User: How can a small helical binder cover a long strip of nonpolar side chains flanked by charged ones? The site is on a DUF2508 family protein from Clostridiaceae.

Target: MRGQQSFSNKEKNMSIIYNISNLLKRVKPDMKNNDFEYEEEMKNLKQAHKEWTQAEIYFESVKDDELIDHAIYNLEAAKKKYFYLLNRVREKIEKEKA

Starting binder: MSERAREVRERLEELAEEFDREMRKVRESLDPEHAPEVLALMDEAESTIGGRLQRPLRRLALAEAAS

A model of the two together, with the target as the first chain:
């Protein structure tokens, strides 16, 4: 009877480790190429959105008339990048549908 | 000076119009059942970028009124 309590503690530790291992297996992704490329393009699109927001903040902070043109060029560049990446994501979605 | 402010305002108005037009084109080409994540990101962009373009336009309108 005394040894059963000691074994019960070891069984709890092994069960915790076993449950963590099973959880990690369930988190592993099944598909790689198309999902990875889509997630990379989604990440790039999110970054382009942040860059556009930063360009707007810069424009609002500019007080020097000489810098206003530069701030607007930054906004125009951010817009082009955002829509370039948005259309790349759209094209990947359409290819997977087809 | 006033001509410069007007030119800057017109470029910002063009940016806002192009943003709205391009977002509409992409939305019309997407099936919402197959693109829920990208549509959510576009909603966020419209709520942030679209609203923020009004700040620069208001700033320039105030500068034009002051001149």
């Amino acid at each position: 009877m005394r040894g059963q309590q000691s074994f019960s503690n070891k069984e709890k530790n092994m069960s915790i480790i076993y449950n963590i291992s099973n959880l990690l297996k369930r988190v592993k992704p099944d598909m790689k190429n198309n999902d990875f490329e889509y997630e990379e393009e989604m990440k790039n699109l999110k970054q382009a959105h942040k860059e556009w927001t930063q360009a707007e903040i810069y424009f609002e902070s500019v007080k020097d008339d000489e810098l206003i043109d530069h701030a607007i060029y930054n906004l125009e560049a951010a817009k082009k990048k955002y829509f370039y990446l948005l259309n790349r994501v759209r094209e990947k979605i359409e290819k997977e549908k087809a | 000076m006033s001509e410069r402010a007007r030119e800057v305002r017109e470029r910002l108005e063009e940016l806002a119009e192009e943003f709205d037009r391009e977002m509409r084109k992409v939305r019309e080409s997407l099936d919402p059942e197959h693109a829920p994540e990208v549509l959510a990101l576009m909603d966020e962009a419209e709520s942030t970028i679209g609203g923020r373009l009004q700040r620069p336009l208001r700033r320039l309108a105030l500068a034009e009124a002051a001149s």

Expert: It has to fit the nonpolar surface while giving buried polar groups partners to replace water. Every structure and outcome here is a computed prediction, with no experiment behind it. Each variant is compared with the best design so far, and only improvements carry forward. Substituted residues are always the binder's.

User: The binder's loop residue Arg55 forms a salt bridge with the target's Glu60. Tell me whether aspartate in place of Arg55 affects binding.

Expert: It seems to: predicted binding improves, so Asp55 stays. It only grazes Glu60, while binder Val38 gains the target's Tyr38. The contacts don't explain why giving up the salt bridge helps.

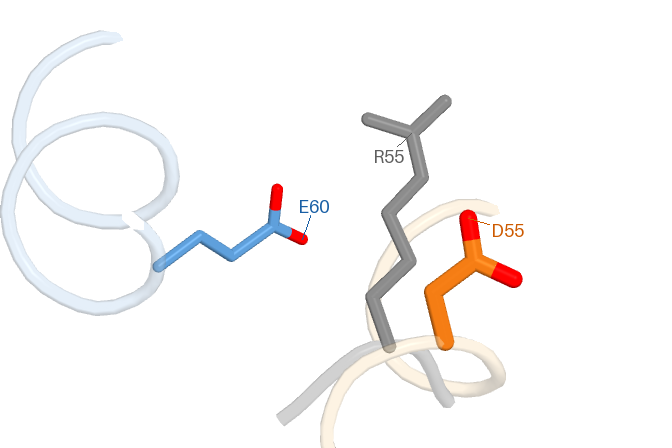
Aspartate in place of Arg55 near Glu60, with the old side chain gray, the new one orange and target residues blue. The close-ups each come from a single predicted structure, whose polar contacts are dashed; a bond that most other predictions lack is treated as absent in the text.

User: Ser47, in the second helix, has no stable target contact. Is the variant with arginine in place of Ser47 going to bind worse?

Expert: No, about equally in the prediction. Arginine finds no lasting partner either, which probably explains the indifference.

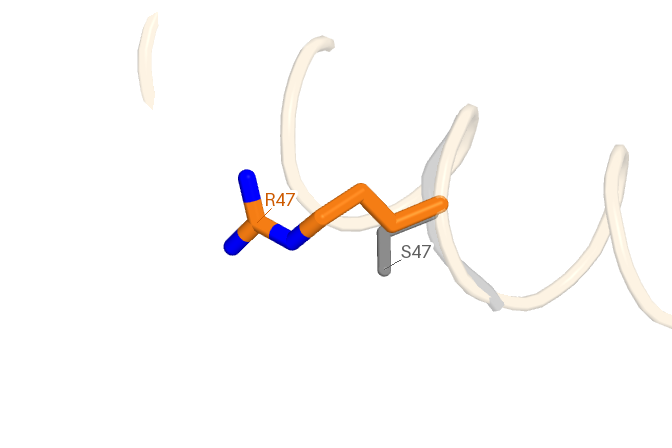
Arginine in place of Ser47, with no target residue close enough to draw.

User: Leu12 rests against the target's Phe59, and Leu53 against its Glu56. Do alanine in place of Leu12 and phenylalanine in place of Leu53 compromise recognition?

Expert: Yes, predicted recognition suffers badly. Ala12 loses Phe59, and Phe53 adds the target's Leu75 while binder Leu15 loses it. Alanine may leave a gap, or the ring may crowd its neighbours; the pair can't separate these.

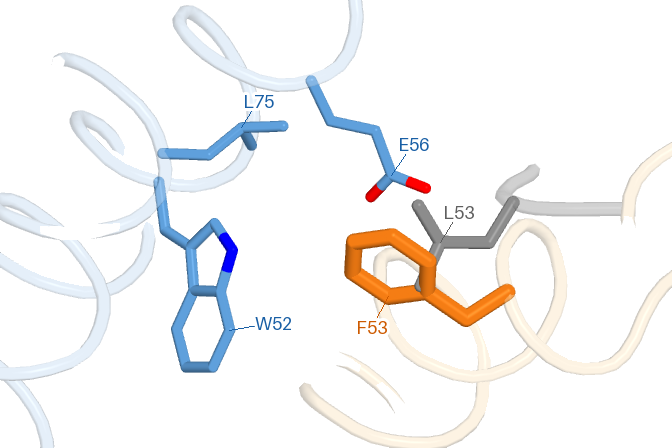
Phenylalanine in place of Leu53, with the target's Trp52, Glu56 and Leu75.

User: Glu37 brushes the target's Tyr38 and Met42. Tell me whether isoleucine in place of Glu37 affects binding.

Expert: It doesn't appear to in the model. Ile37 meets the target's Leu24, Asp35 and Met42, with a backbone hydrogen bond to Asp35. Binder Val38 loses Tyr38, so gains and losses may cancel.

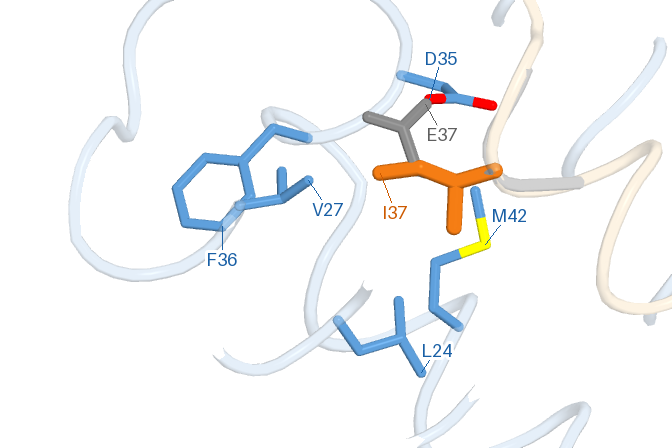
Isoleucine in place of Glu37 near the target's Leu24, Asp35 and Met42, with the old binder overlaid on the new pose.

User: Val38 nestles among the target's Tyr38, Met42, Val89 and Ile93, while Leu60 has no stable contact. With glutamine in place of Val38 and isoleucine in place of Leu60, will the variant bind worse?

Expert: Yes, it is predicted to. Gln38 hydrogen-bonds to the target's Leu86 backbone and touches Val89 and Arg90, but abandons the other partners. Ile60 makes no steady contact. A polar amide probably suits this greasy patch poorly, though neither substitution is isolated.

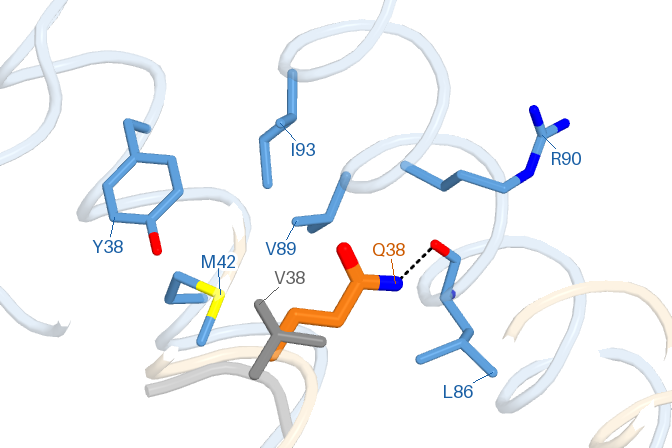
Glutamine in place of Val38, with the target's Tyr38, Met42, Leu86, Val89, Arg90 and Ile93.

User: Leu15, in the first helix, lies against the target's Leu75, Glu76 and Lys79. Does isoleucine in place of Leu15 compromise recognition?

Expert: No, predicted recognition improves, and Ile15 joins Asp55 in the best design so far. It keeps Leu75 and Glu76 but lets go of Lys79. Isoleucine branches nearer the backbone, so the gain may come from shape.

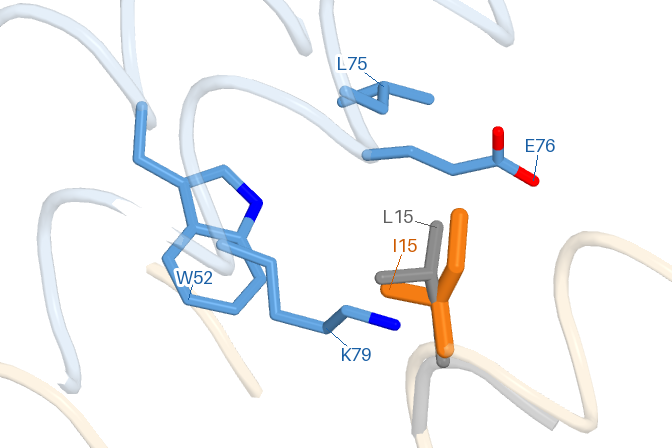
Isoleucine in place of Leu15, with the target's Trp52, Leu75, Glu76 and Lys79.

User: Loop residue Asp31 skims the target's Lys97, and Ala45 sits against its Tyr82. Tell me whether tyrosine in place of Asp31 and leucine in place of Ala45 affect binding.

Expert: They seem to: predicted binding weakens sharply. Tyr31 has no steady partner, while Leu45 adds the target's His49 and Trp52. Binder Thr48 loses its hydrogen bond to His49, and Val38 loses the target's Val89 and Ile93. Leucine may be wedging the second helix away, though Tyr31 could contribute.

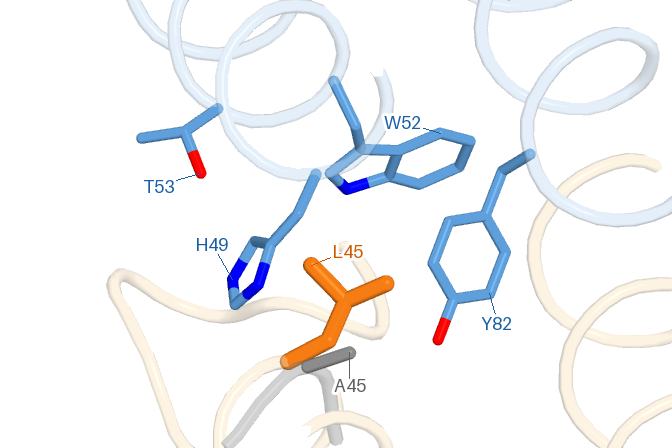
Leucine in place of Ala45 near the target's His49, Trp52 and Tyr82, with the old binder overlaid on the new pose.

User: Ser29 lightly touches the target's Arg90 and Glu94, and Ala45 meets its Tyr82. Is the variant with glycine in place of Ser29 and glutamate in place of Ala45 going to bind worse?

Expert: Yes, far worse by prediction. Gly29 stays marginal, while Glu45 touches the target's His49 and hydrogen-bonds to Tyr82. Both larger residues at 45 accompany heavy losses, suggesting tight space, but glycine may also loosen the first helix.

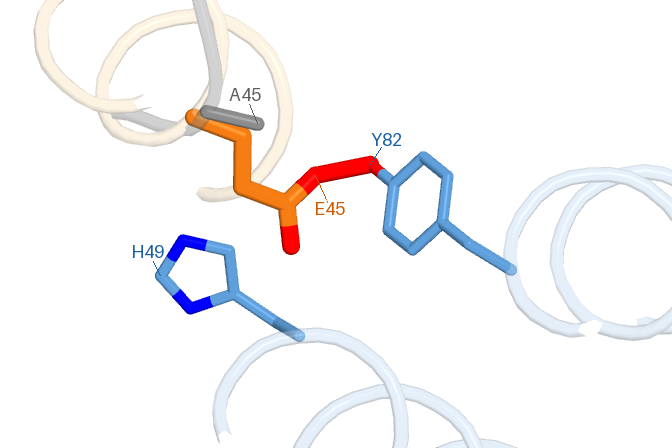
Glutamate in place of Ala45 near the target's His49 and Tyr82, with the old binder overlaid on the new pose.

User: Ile15 contacts the target's Leu75 and Glu76. Does tryptophan in place of Ile15 compromise recognition?

Expert: Yes, the model has recognition declining. Trp15 adds the target's Trp52 and Lys79 and a hydrogen bond to the Leu75 backbone. Extra contact needn't mean better fit: this spot seems to prefer a compact side chain.

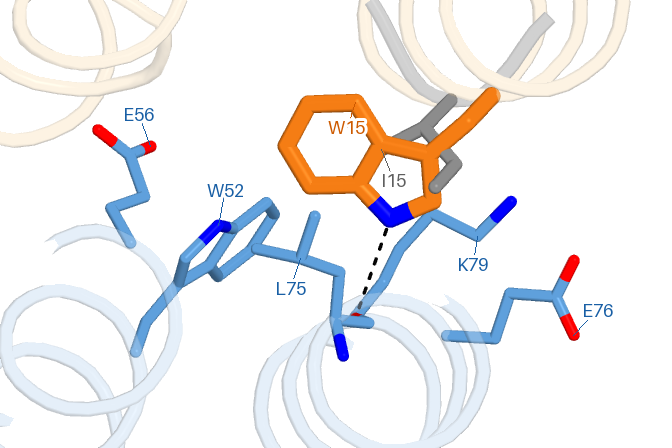
Tryptophan in place of Ile15, with the target's Trp52, Glu56, Leu75, Glu76 and Lys79.

User: Val38 now touches the target's Met42, Val89 and Ile93. Tell me whether leucine in place of Val38 affects binding.

Expert: It doesn't appear to, going by the prediction. Leu38 trades Met42 for the target's Leu86. Unlike glutamine, it keeps the patch nonpolar, which may be what matters.

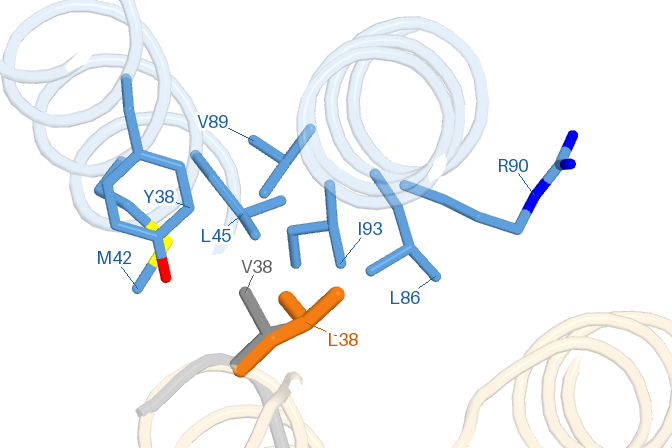
Leucine in place of Val38, with the target's Met42, Leu86, Val89 and Ile93.

User: Val26 meets the target's Leu86, while Arg52 pairs with its Glu56 and leans on Ile57. With isoleucine in place of Val26 and lysine in place of Arg52, will the variant bind worse?

Expert: No, it is expected to bind about equally. Ile26 adds the target's Phe83, while Lys52 only brushes Thr53 and Glu56. Both may be harmless, or better packing may offset the lost salt bridge.

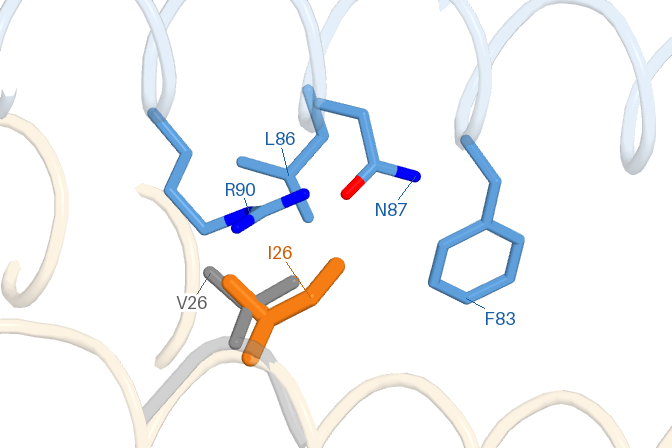
Isoleucine in place of Val26, with the target's Phe83, Leu86, Asn87 and Arg90.

User: Leu12 lies against the target's Phe59, and Arg59, in the third helix, now just grazes its Glu60. Do histidine in place of Leu12 and tyrosine in place of Arg59 compromise recognition?

Expert: No, computed recognition improves, and both enter the best design so far. His12 keeps Phe59 and hydrogen-bonds to the target's Glu56, while Tyr59 also meets Phe59. Binder Ile15 gains the target's Trp52 and Lys79. Rings with polar groups plausibly suit an aromatic surface bordered by acids, but the credit belongs to the pair.

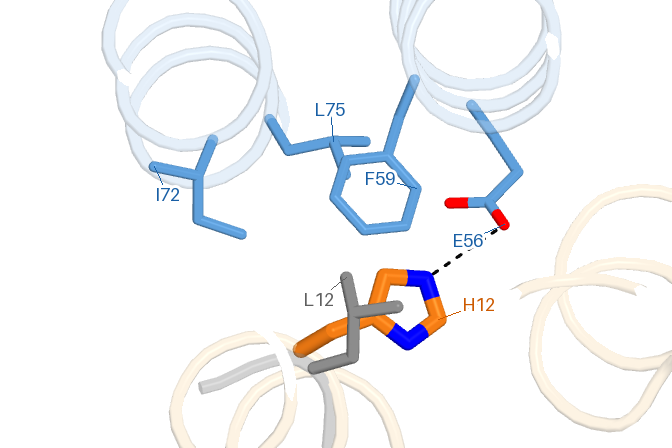
Histidine in place of Leu12, with the target's Glu56, Phe59, Ile72 and Leu75.

User: Arg11 lies along the target's Ile72 and forms a salt bridge with Glu76, while Ala35 skims its Ile93. Tell me whether histidine in place of Arg11 and tyrosine in place of Ala35 affect binding.

Expert: They seem to: modelled binding weakens greatly. His11 keeps Ile72 but offers Glu76 a hydrogen bond instead of a salt bridge. Tyr35 rests on Ile93 and hydrogen-bonds to the target's Glu96. Binder Arg4 also loses its bond to the target's Asp65 backbone. Losing charge beside this acidic stretch may be costly, as may tyrosine's bulk.

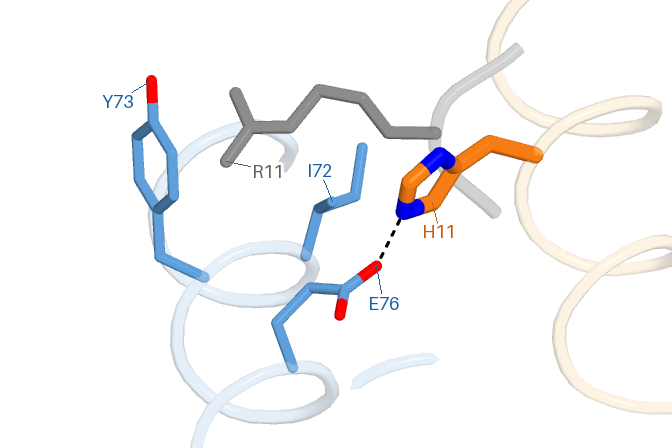
Histidine in place of Arg11, with the target's Ile72, Tyr73 and Glu76.

User: Glu44 makes only glancing contact with the target's His49. Is the variant with arginine in place of Glu44 going to bind worse?

Expert: Yes, worse in the prediction. Arg44 is just as marginal, so its own contacts don't explain it. Elsewhere, binder Ile15 loses the target's Lys79 and Val38 loses its Tyr38, hinting at a shifted fit.

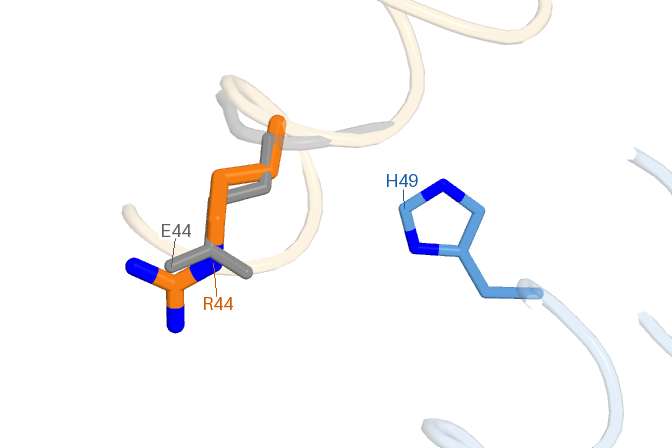
Arginine in place of Glu44, with the target's His49.

User: Val26 sits against the target's Leu86. Does tryptophan in place of Val26 compromise recognition?

Expert: Yes, predicted recognition falls steeply. Trp26 spreads onto the target's Asn87 and Arg90, while binder Val38 loses Val89 and Tyr59 loses Phe59. There seems to be room for isoleucine here, whereas an indole disturbs the wider interface.

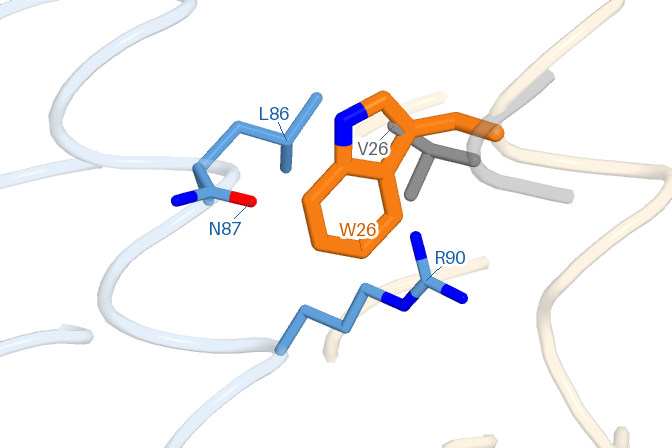
Tryptophan in place of Val26, with the target's Leu86, Asn87 and Arg90.

User: Ile49 rests on the target's His49 and Trp52, and Ala61 on its Ser61. Tell me whether phenylalanine in place of Ile49 and valine in place of Ala61 affect binding.

Expert: They seem to: predicted binding is much weaker. Phe49 extends to the target's Glu56, Val61 loses Ser61, and binder Ile15 loses Trp52. The ring may crowd this region, though valine could share the blame.

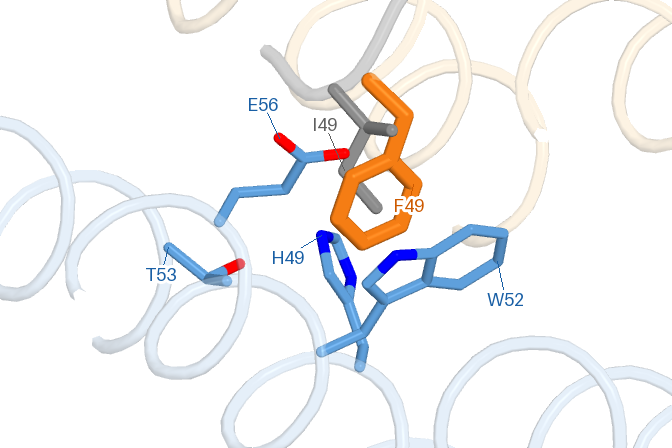
Phenylalanine in place of Ile49 near the target's His49, Trp52 and Glu56, with the old binder overlaid on the new pose.

User: From those same contacts, will the variant with serine in place of Ile49 and phenylalanine in place of Ala61 bind worse?

Expert: Yes, it is computed to be far worse. Ser49 scarcely reaches the target's Trp52 and Glu56, and Phe61 moves onto its Val62 and Lys63. Position 49 may need a medium-sized nonpolar residue, but both variants also enlarge Ala61, which could itself explain the losses.

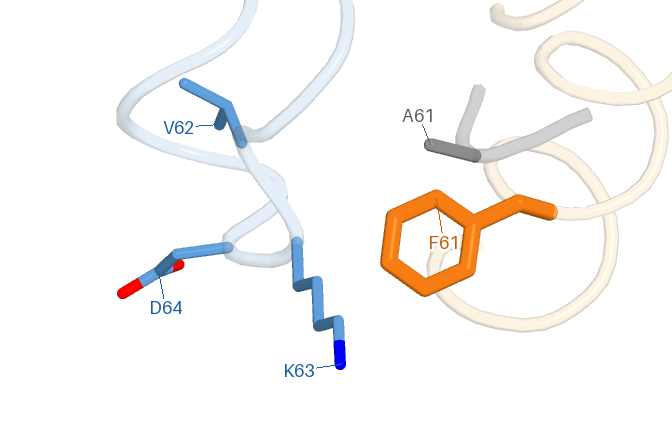
Phenylalanine in place of Ala61 near the target's Val62, Lys63 and Asp64, with the old binder overlaid on the new pose.

User: Val8 fits among the target's Phe59, Ile68 and Ile72. Does isoleucine in place of Val8 compromise recognition?

Expert: Yes, predicted recognition is poorer. Ile8 loses Ile72, and binder Ile15 loses the target's Trp52 and Lys79. Even an extra methylene may nudge the first helix out of position.

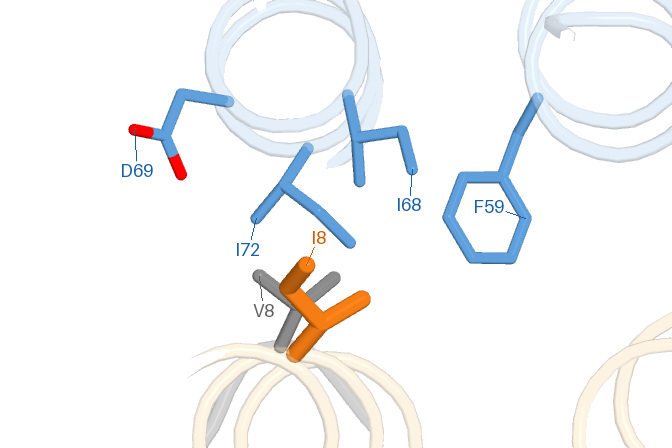
Isoleucine in place of Val8, with the target's Phe59, Ile68, Asp69 and Ile72.

User: Which design comes out best overall?

Expert: The one carrying His12, Ile15, Asp55 and Tyr59. It is predicted to bind far better than the starting design, with a confidently modelled interface.

Final binder: MSERAREVRERHEEIAEEFDREMRKVRESLDPEHAPEVLALMDEAESTIGGRLQDPLRYLALAEAAS

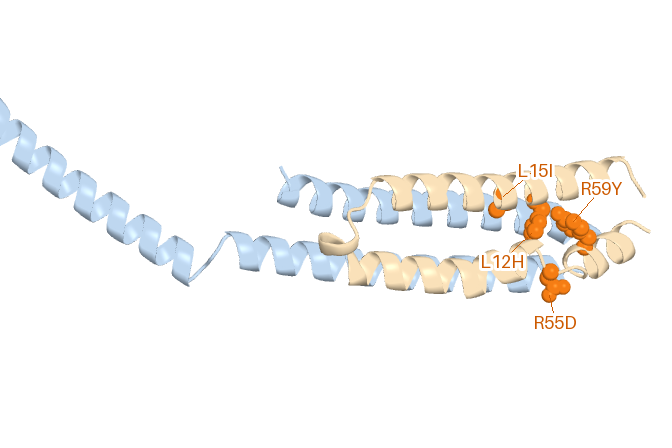
The final complex, with the target pale blue, the binder pale orange and side chains that differ from the start as orange spheres.

User: What does this target want from a binder?

Expert: The predictions favor closely sized nonpolar side chains along the strip: binder Val8 against the target's Phe59, Ile68 and Ile72, Ile15 against Trp52 and Leu75, Val26 against Leu86, valine or leucine at 38 against Val89 and Ile93, and probably Ile49 against His49 and Trp52. Binder Phe19 and Met23 cover the target's Phe83, though neither is varied.

Around the target's Phe59 and Glu56, they favor binder His12 and Tyr59 together. Along the edges, the best model pairs binder Arg4 with the target's Asp65 and Asp69, Arg11 with Glu76, Glu18 with Lys79 and Arg52 with Glu60. Aspartate is preferred to arginine at binder position 55, and glutamate to arginine at 44, for unclear reasons.

The substitutions to avoid are tryptophan at binder positions 15 or 26 and isoleucine at 8. Paired substitutions also warn, less firmly, against a polar residue at 38, shrinking 12, losing the charge at 11, and enlarging Ala45 or Ala61. Throughout, the predictions favor a good fit over added bulk.